The site on the small subunit of acetolactate synthase from Verrucomicrobiota posed a mixed chemical problem. An exposed β-strand edge offered backbone groups for hydrogen bonding, while the surface around it combined nonpolar side chains with amides and carboxylates. A binder had to cover the greasy parts without stranding the polar ones away from water or a partner.

Target sequence: MNASTIAQTHIIDLRVRNHPGVMSHITGLFARRAFNLEAILCVPVSGNDESRMLLLVNDTPKLEQIERQLAKLHDVLAVRQRTDLPPDYFERLGKSI

Starting minibinder, 83 residues: SAKEEIRELFKKILEKKKDKSAAELEIPGKSEKEAEEIKQSGFNVHSEVWEKYDNEYAIAIFVRISKDNTVKISVLIMKKPNQ

Backbone model:
Amino acid sequence: MNASTIAQTHIIDLRVRNHPGVMSHITGLFARRAFNLEAILCVPVSGNDESRMLLLVNDTPKLEQIERQLAKLHDVLAVRQRTDLPPDYFERLGKSI
Amino acid sequence: SAKEEIRELFKKILEKKKDKSAAELEIPGKSEKEAEEIKQSGFNVHSEVWEKYDNEYAIAIFVRISKDNTVKISVLIMKKPNQ
């Protein structure tokens, strides 16, 4: 059995207002709804009023629900799934150090 | 506590002041519930660190729970390019 094929993952790309508490609201949503979040990467962007982050989420039939709930948060400006990134993207970043 | 251990993990890599730095920590959980609480603590600490350092660093956390409820927490910082 290949452990890497047991847990298919998805990457959700968020663009957010850089307001105090926005990260806590995002992680709190996952906790309250029992969505399985495995990783967060804050992506470098230009400017100081917005931030961009990638969320690693386990495969779930609730993925569209997760996206809709994230989009309802006041400080979340955009939500999209990144199918152009490899599923081991986060693991490869950890190994490159 | 798990929170304090994870705070120290981030502090360690932030004090190095490198362009890229990473560290990891394993915290045994006594149950699935405790392992999930440790995982949530990791994301809470990540939020605290992000609020403080996001102007300077890209900050990542990766959390994995093993079958024996051990929580592996990997953290990574990368210095943001100048604006």

In the starting model, the binder's second strand lay along that edge, with Ile59, Ile61 and Val63 forming backbone hydrogen bonds to target Cys42, Ile40 and Glu38, respectively. The binder's second helix covered the adjoining surface around target Met23.

All structures and binding outcomes here were predicted by computer, not measured. Each step made one swap in the reference, meaning the best design up to that point, and was judged against it.

## Step 1: E51M

The predicted consequence of E51M for complex formation was a large loss. Glu51, on the binder's second helix, had rested against target Pro20 and hydrogen bonded to the backbone of target Gly21. With methionine there, the binder could not be placed reliably on the target. A carboxylate is a good acceptor for a backbone NH and a thioether a poor one, so the swap probably removed a polar anchor. Glu51 was kept.

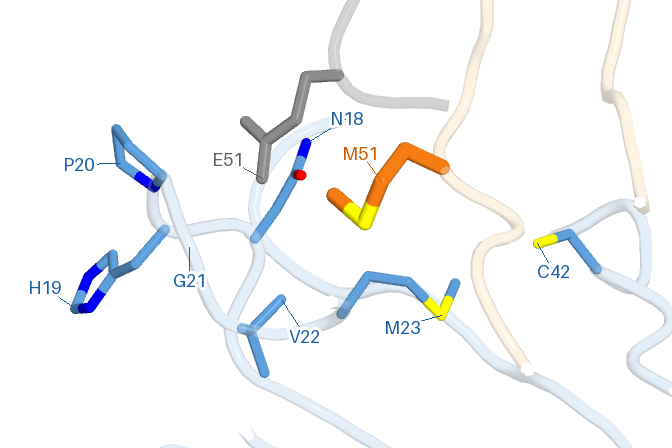
E51M overlaid on the earlier pose, with the old side chain gray, the new one orange, and target residues including Pro20 and Gly21 blue. Throughout, dashed lines are the polar contacts of just the one model drawn; the discussion ignores those that don't recur across predictions.

## Step 2: Q83L

In the modelled complex, the Q83L variant bound far more favorably than the reference. Gln83, the last residue of the binder's terminal loop, had only grazed target Ser46, whereas leucine settled against Val43 on the target strand. Elsewhere, binder His46 gained contact with target Cys42 and binder Ala58 with Val43, while binder Phe43 and Glu51 drew away from target Glu38 and Pro20, respectively.

Leucine is a natural partner for valine, but with so much shifting, the gain could not be pinned on that contact. The variant became the reference.

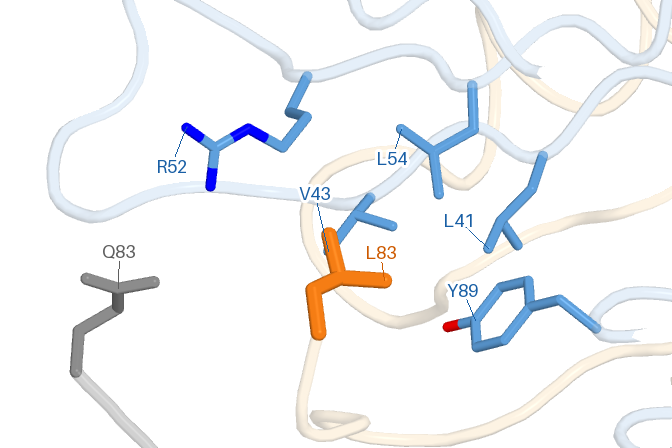
Q83L, with the old binder overlaid on the new pose, near target Leu41, Val43 and Arg52.

## Step 3: F43M

Introduced into the binder, F43M severely compromised the predicted affinity. Phe43 had projected from the second helix onto target Thr27, Leu37 and Ile40, between a helix and the edge strand. The variant gave no trustworthy arrangement of the complex. Methionine is nonpolar too, which suggested that a flexible chain could not stand in for a broad, rigid ring here. The swap was dropped.

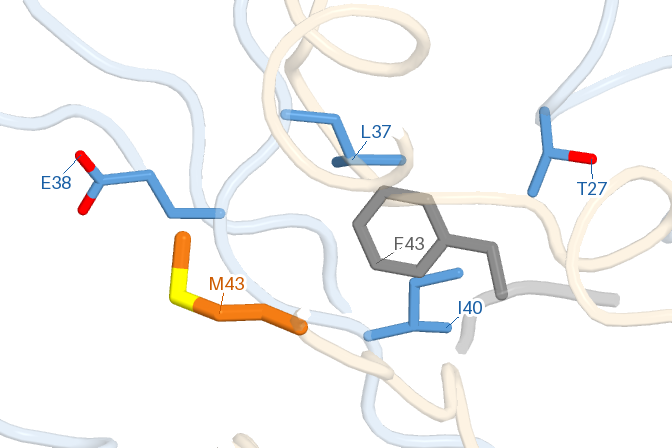
F43M superimposed on the earlier pose beside target Thr27, Leu37, Glu38 and Ile40.

## Step 4: F43R

The F43R variant seemed, by prediction, to bind much less strongly than the reference. Its position on the target was too uncertain to show what replaced the ring's contacts with target Thr27, Leu37 and Ile40. Arginine has a flat end group, but that group is charged and costly to strip of water, probably a poor match for this largely nonpolar patch. Phe43 stayed.

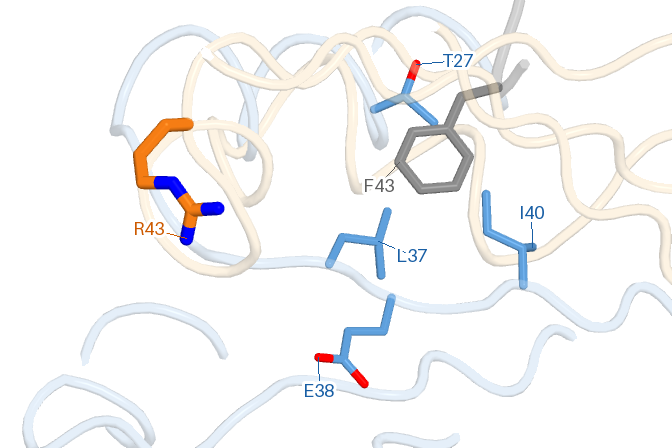
F43R set onto the earlier pose, with target Thr27, Leu37, Glu38 and Ile40.

## Step 5: S21V

The computed interaction with the target was essentially unaffected by S21V. On the binder's first strand, serine and valine alike only brushed target Ile97. Binder Lys20 gained a hydrogen bond to target Ser96, and binder Trp50 reached target Ser51, without evident benefit. Position 21 was probably too peripheral for extra nonpolar surface to matter, and the swap was not retained.

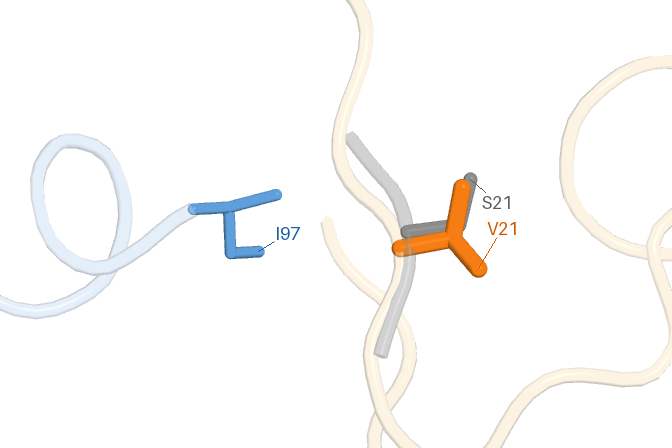
S21V next to target Ile97.

## Step 6: F43L

With F43L made, binding was expected to be far poorer. Where phenylalanine had covered target Thr27, Leu37 and Ile40, leucine yielded no dependable model of the complex. It preserved the hydrophobic character but was shorter and not flat, which again pointed to the size and shape of the ring. The reference was unchanged.

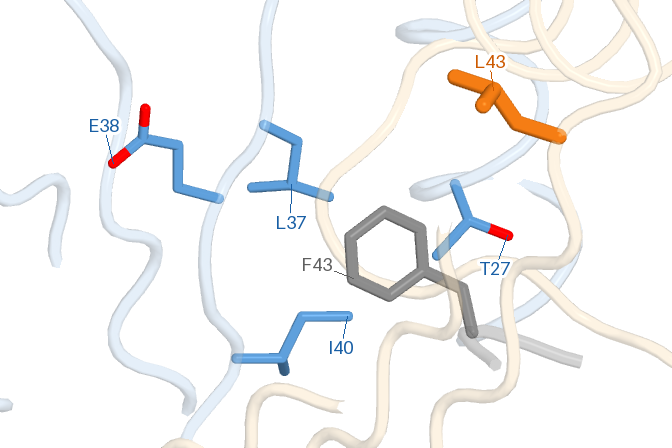
F43L overlaid on the earlier pose, facing target Thr27, Leu37, Glu38 and Ile40.

## Step 7: L83M

L83M made no appreciable difference to predicted complex formation. Binder Leu83 had leaned on target Val43, while methionine found no lasting partner on the target. That the contact could go at no clear cost argued against its being an anchor, despite the gain in step 2. Leu83 remained in the reference.

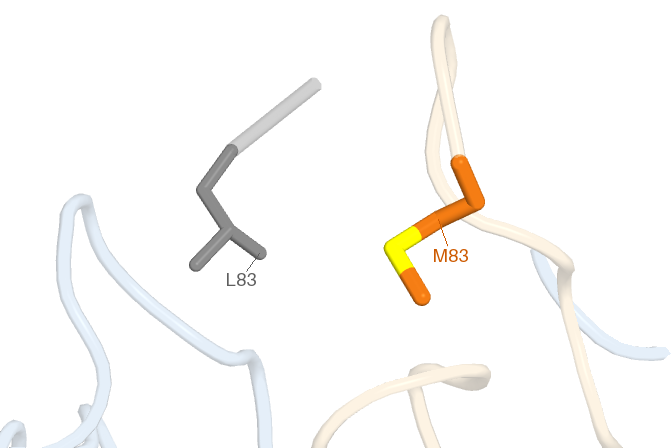
L83M, with the old binder overlaid on the new pose and no target residue near enough to show.

## Step 8: F62L

As modelled, the F62L variant bound more favorably than the reference. Phe62, on the binder's pairing strand, had touched target Ala39, Leu56 and Phe90. Leucine kept Ala39 and met target Glu91 in place of the others, and binder Phe43 regained target Glu38. A side chain without the rigid ring may have fitted more easily between the target's sheet and the helix bearing Phe90. F62L was carried forward alongside Q83L.

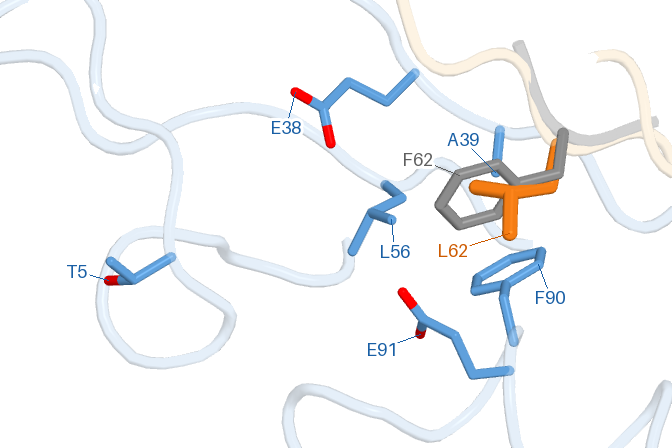
F62L among target residues including Ala39, Leu56, Phe90 and Glu91.

## Step 9: I61W

Once in the binder, I61W gave a sharply reduced predicted affinity. Both isoleucine and tryptophan, in the middle of the pairing strand, held the backbone hydrogen bond to target Ile40. Binder His46 lost target Cys42, and binder Glu51 recovered target Pro20, small changes that hardly explained so large a loss. The bulky indole may have crowded the binder's own packing. Ile61 was kept.

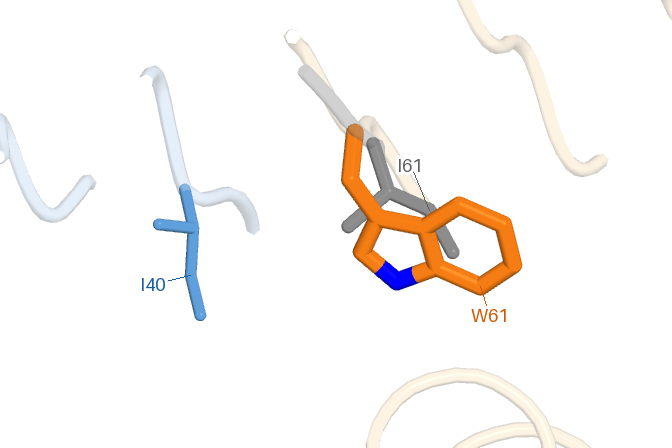
I61W across from target Ile40.

## Step 10: F43L

Tried in the reference that now carried Leu62, F43L appeared in the predictions to bind far less strongly. Here the binder's Phe43 had lain against target Leu37, Glu38 and Ile40, and without it the docking was once more unresolved. The improvement at position 62 had evidently not made this ring dispensable, so the swap was discarded.

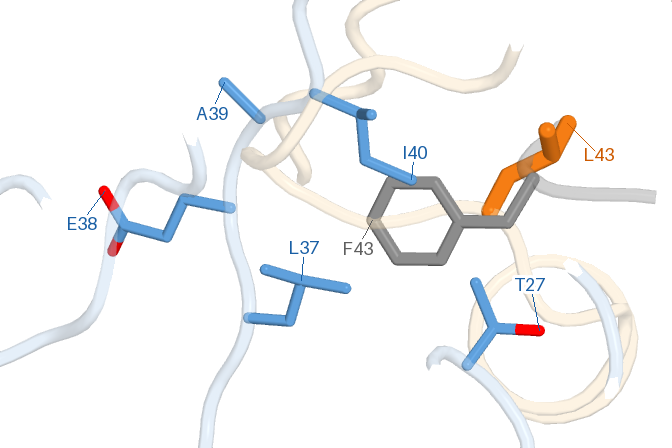
F43L superimposed on the earlier pose, with target Thr27 and Leu37 through Ile40.

## Step 11: M78I

The modelled interaction neither benefited nor suffered noticeably from M78I. Met78, on the binder's third strand, had reached target Leu93, but the shorter, branched isoleucine made no persistent contact. Meanwhile, binder Lys80 came against target Pro44. Either the methionine contact was worth little or the new one offset it. The reference kept Met78.

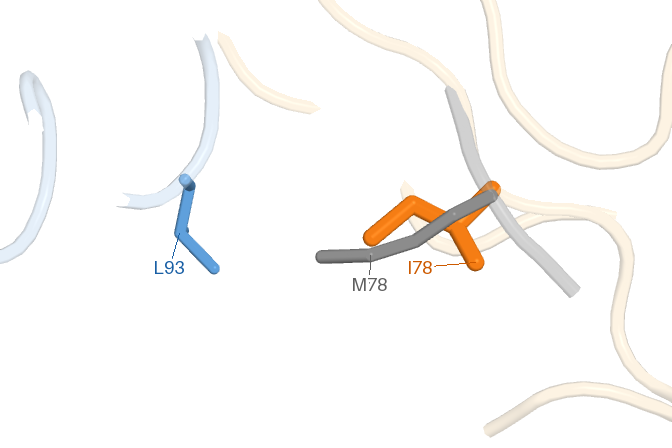
M78I near target Leu93.

## Step 12: D54K

With D54K in place, binding was predicted to be better. Asp54, on the binder's second helix, had only skimmed target Asn18 and Pro44. Lysine lay against Asn18, and neighboring binder Asn55 met target Asn48, although binder His46 lost target Cys42. The benefit could have come from longer reach, removal of the carboxylate or the new positive charge, which this step alone could not separate. D54K joined F62L and Q83L in the reference.

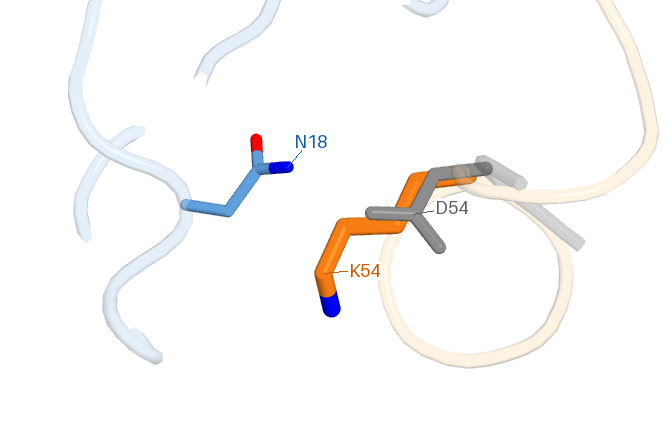
D54K beside target Asn18.

## Step 13: L62M

The computed effect of L62M on complex formation was negligible. In this reference, binder Leu62 touched target Ala39, Phe90 and Glu91, and methionine retained all but Phe90. Binder Phe43 also picked up target Thr27, and binder Arg64 rested against target Glu38. A flexible chain of similar volume apparently served as well as leucine, which stayed.

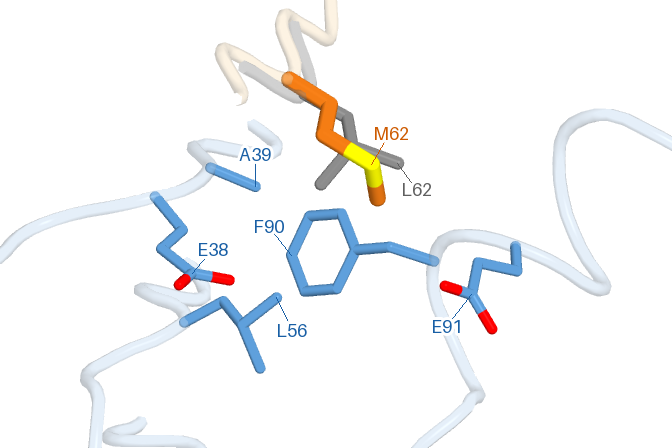
L62M with target residues including Ala39, Phe90 and Glu91.

## Step 14: L83Q

In models of the complex, the L83Q variant bound about as favorably as the reference. Restoring the binder's original glutamine removed leucine's contacts with target Val43 and Arg52 and put nothing stable in their place. The contacts did not explain why a large gain in step 2 could now be reversed freely. Perhaps the swaps at positions 54 and 62 had made the tail less important. Leu83 was retained.

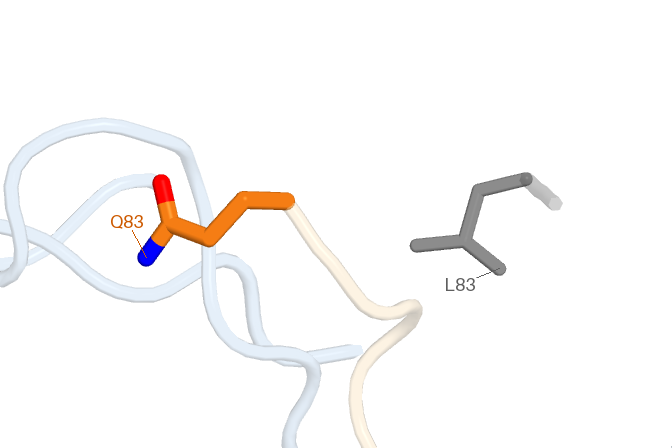
L83Q, with the old binder set onto the new pose and no target residue within drawing distance.

## Step 15: K54M

Placed in the binder, K54M conserved the predicted affinity. Methionine lay against target Asn18 as lysine had, while binder Phe43, His46 and Glu51 regained target Thr27, Cys42 and Pro20, respectively. Since a neutral residue did as well, the gain in step 12 probably reflected a longer chain or the loss of aspartate rather than positive charge. Lys54 stayed.

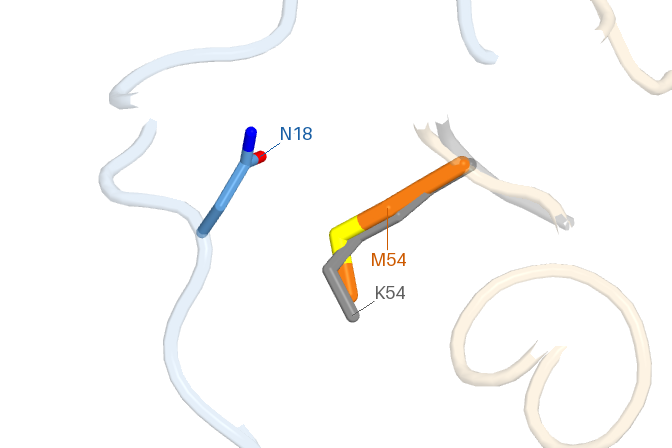
K54M alongside target Asn18.

## Step 16: L62R

The L62R variant seemed, in the computed comparison, to bind about as strongly as the reference. Arginine kept target Ala39, gave up Phe90 and Glu91, and formed a salt bridge with target Glu38. However, binder Arg64 lost its own salt bridges to Glu38 and Glu91, though it lay against the former, and binder Phe43 shifted from Glu38 to target Thr27. The new ion pair thus appeared to replace existing ones without adding to them. The swap was not adopted.

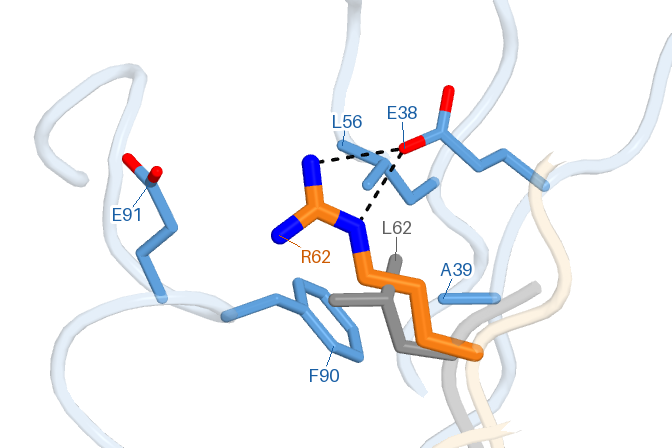
L62R near target residues including Glu38, Ala39 and Glu91.

## Step 17: V63R

The predicted interaction was largely unaltered by V63R. On the pairing strand, arginine preserved valine's backbone hydrogen bond to target Glu38 and added a bond to the backbone of target Leu37, just as binder Lys39 lost its bond there. Binder Phe43 traded target Glu38 for Thr27, and binder Leu62 traded target Phe90 for Glu38. One donor had probably just substituted for another, and Val63 was kept.

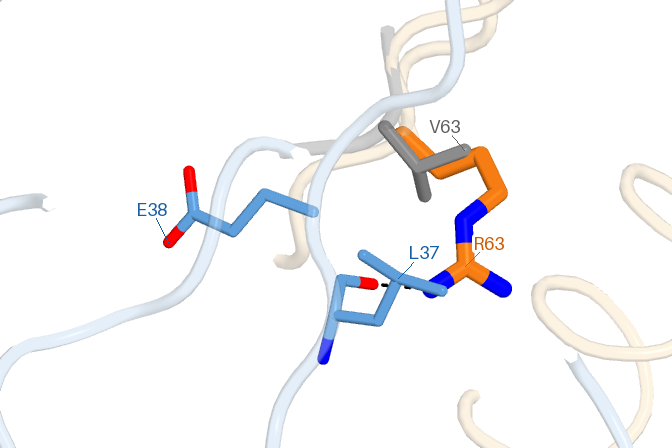
V63R opposite target Leu37 and Glu38.

## Step 18: A58P

After A58P, binding was expected to be comparable. Ala58, early in the binder's pairing strand, had touched target Val43, and proline extended that contact to Pro44. Binder Asn55 gained a hydrogen bond to target Asn18 and binder Arg64 settled against target Glu38, while binder Leu62 lost target Phe90. Proline lacks a backbone NH, but was presumably tolerated because it sat just outside the stretch bonded to the target strand. It was not carried forward.

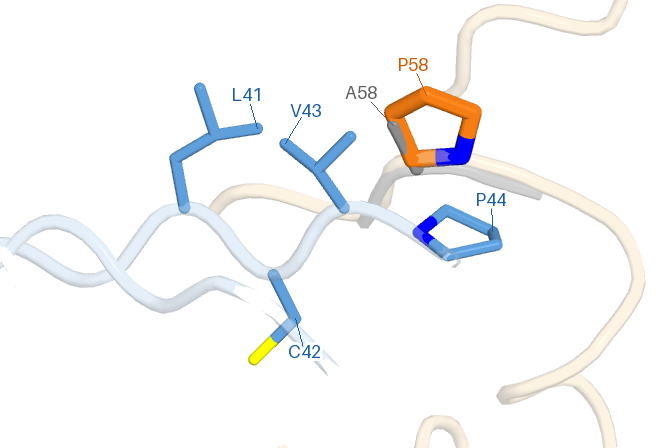
A58P beside target Leu41, Cys42, Val43 and Pro44.

## The resulting design

The best design overall was D54K/F62L/Q83L, predicted to bind far better than the start through a confidently modelled interface.

Final sequence: SAKEEIRELFKKILEKKKDKSAAELEIPGKSEKEAEEIKQSGFNVHSEVWEKYKNEYAIAILVRISKDNTVKISVLIMKKPNL

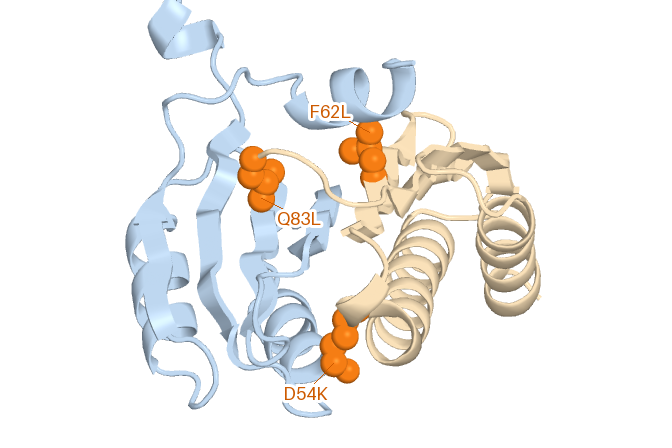
The whole final complex, with the target pale blue, the binder pale orange and the D54K/F62L/Q83L side chains as orange spheres.

For this target, the predictions favored a binder that paired a strand with the exposed edge through positions 59, 61 and 63 and laid a helix beside it. On that helix, they favored phenylalanine at 43 against target Leu37 and Ile40, and glutamate at 51 to bond with the backbone of target Gly21. Binder His46, Ser47 and Trp50 covered target Met23, Lys39 bonded to target Asn36 and Leu37, and Arg64 paired with target Glu38 and Glu91, though none of these binder residues was tested by a swap.

Around that core, the predictions preferred leucine, methionine or arginine to phenylalanine at binder position 62, and a long side chain such as lysine or methionine to aspartate at 54. Leucine at 83 helped greatly in the starting background but was dispensable later, and the swaps tried at 21, 58, 63 and 78 changed little. The changes to avoid, by these predictions, were exchanging the Phe43 ring for an aliphatic or charged chain, replacing Glu51 with a nonpolar residue such as methionine, and putting a side chain as bulky as tryptophan at 61.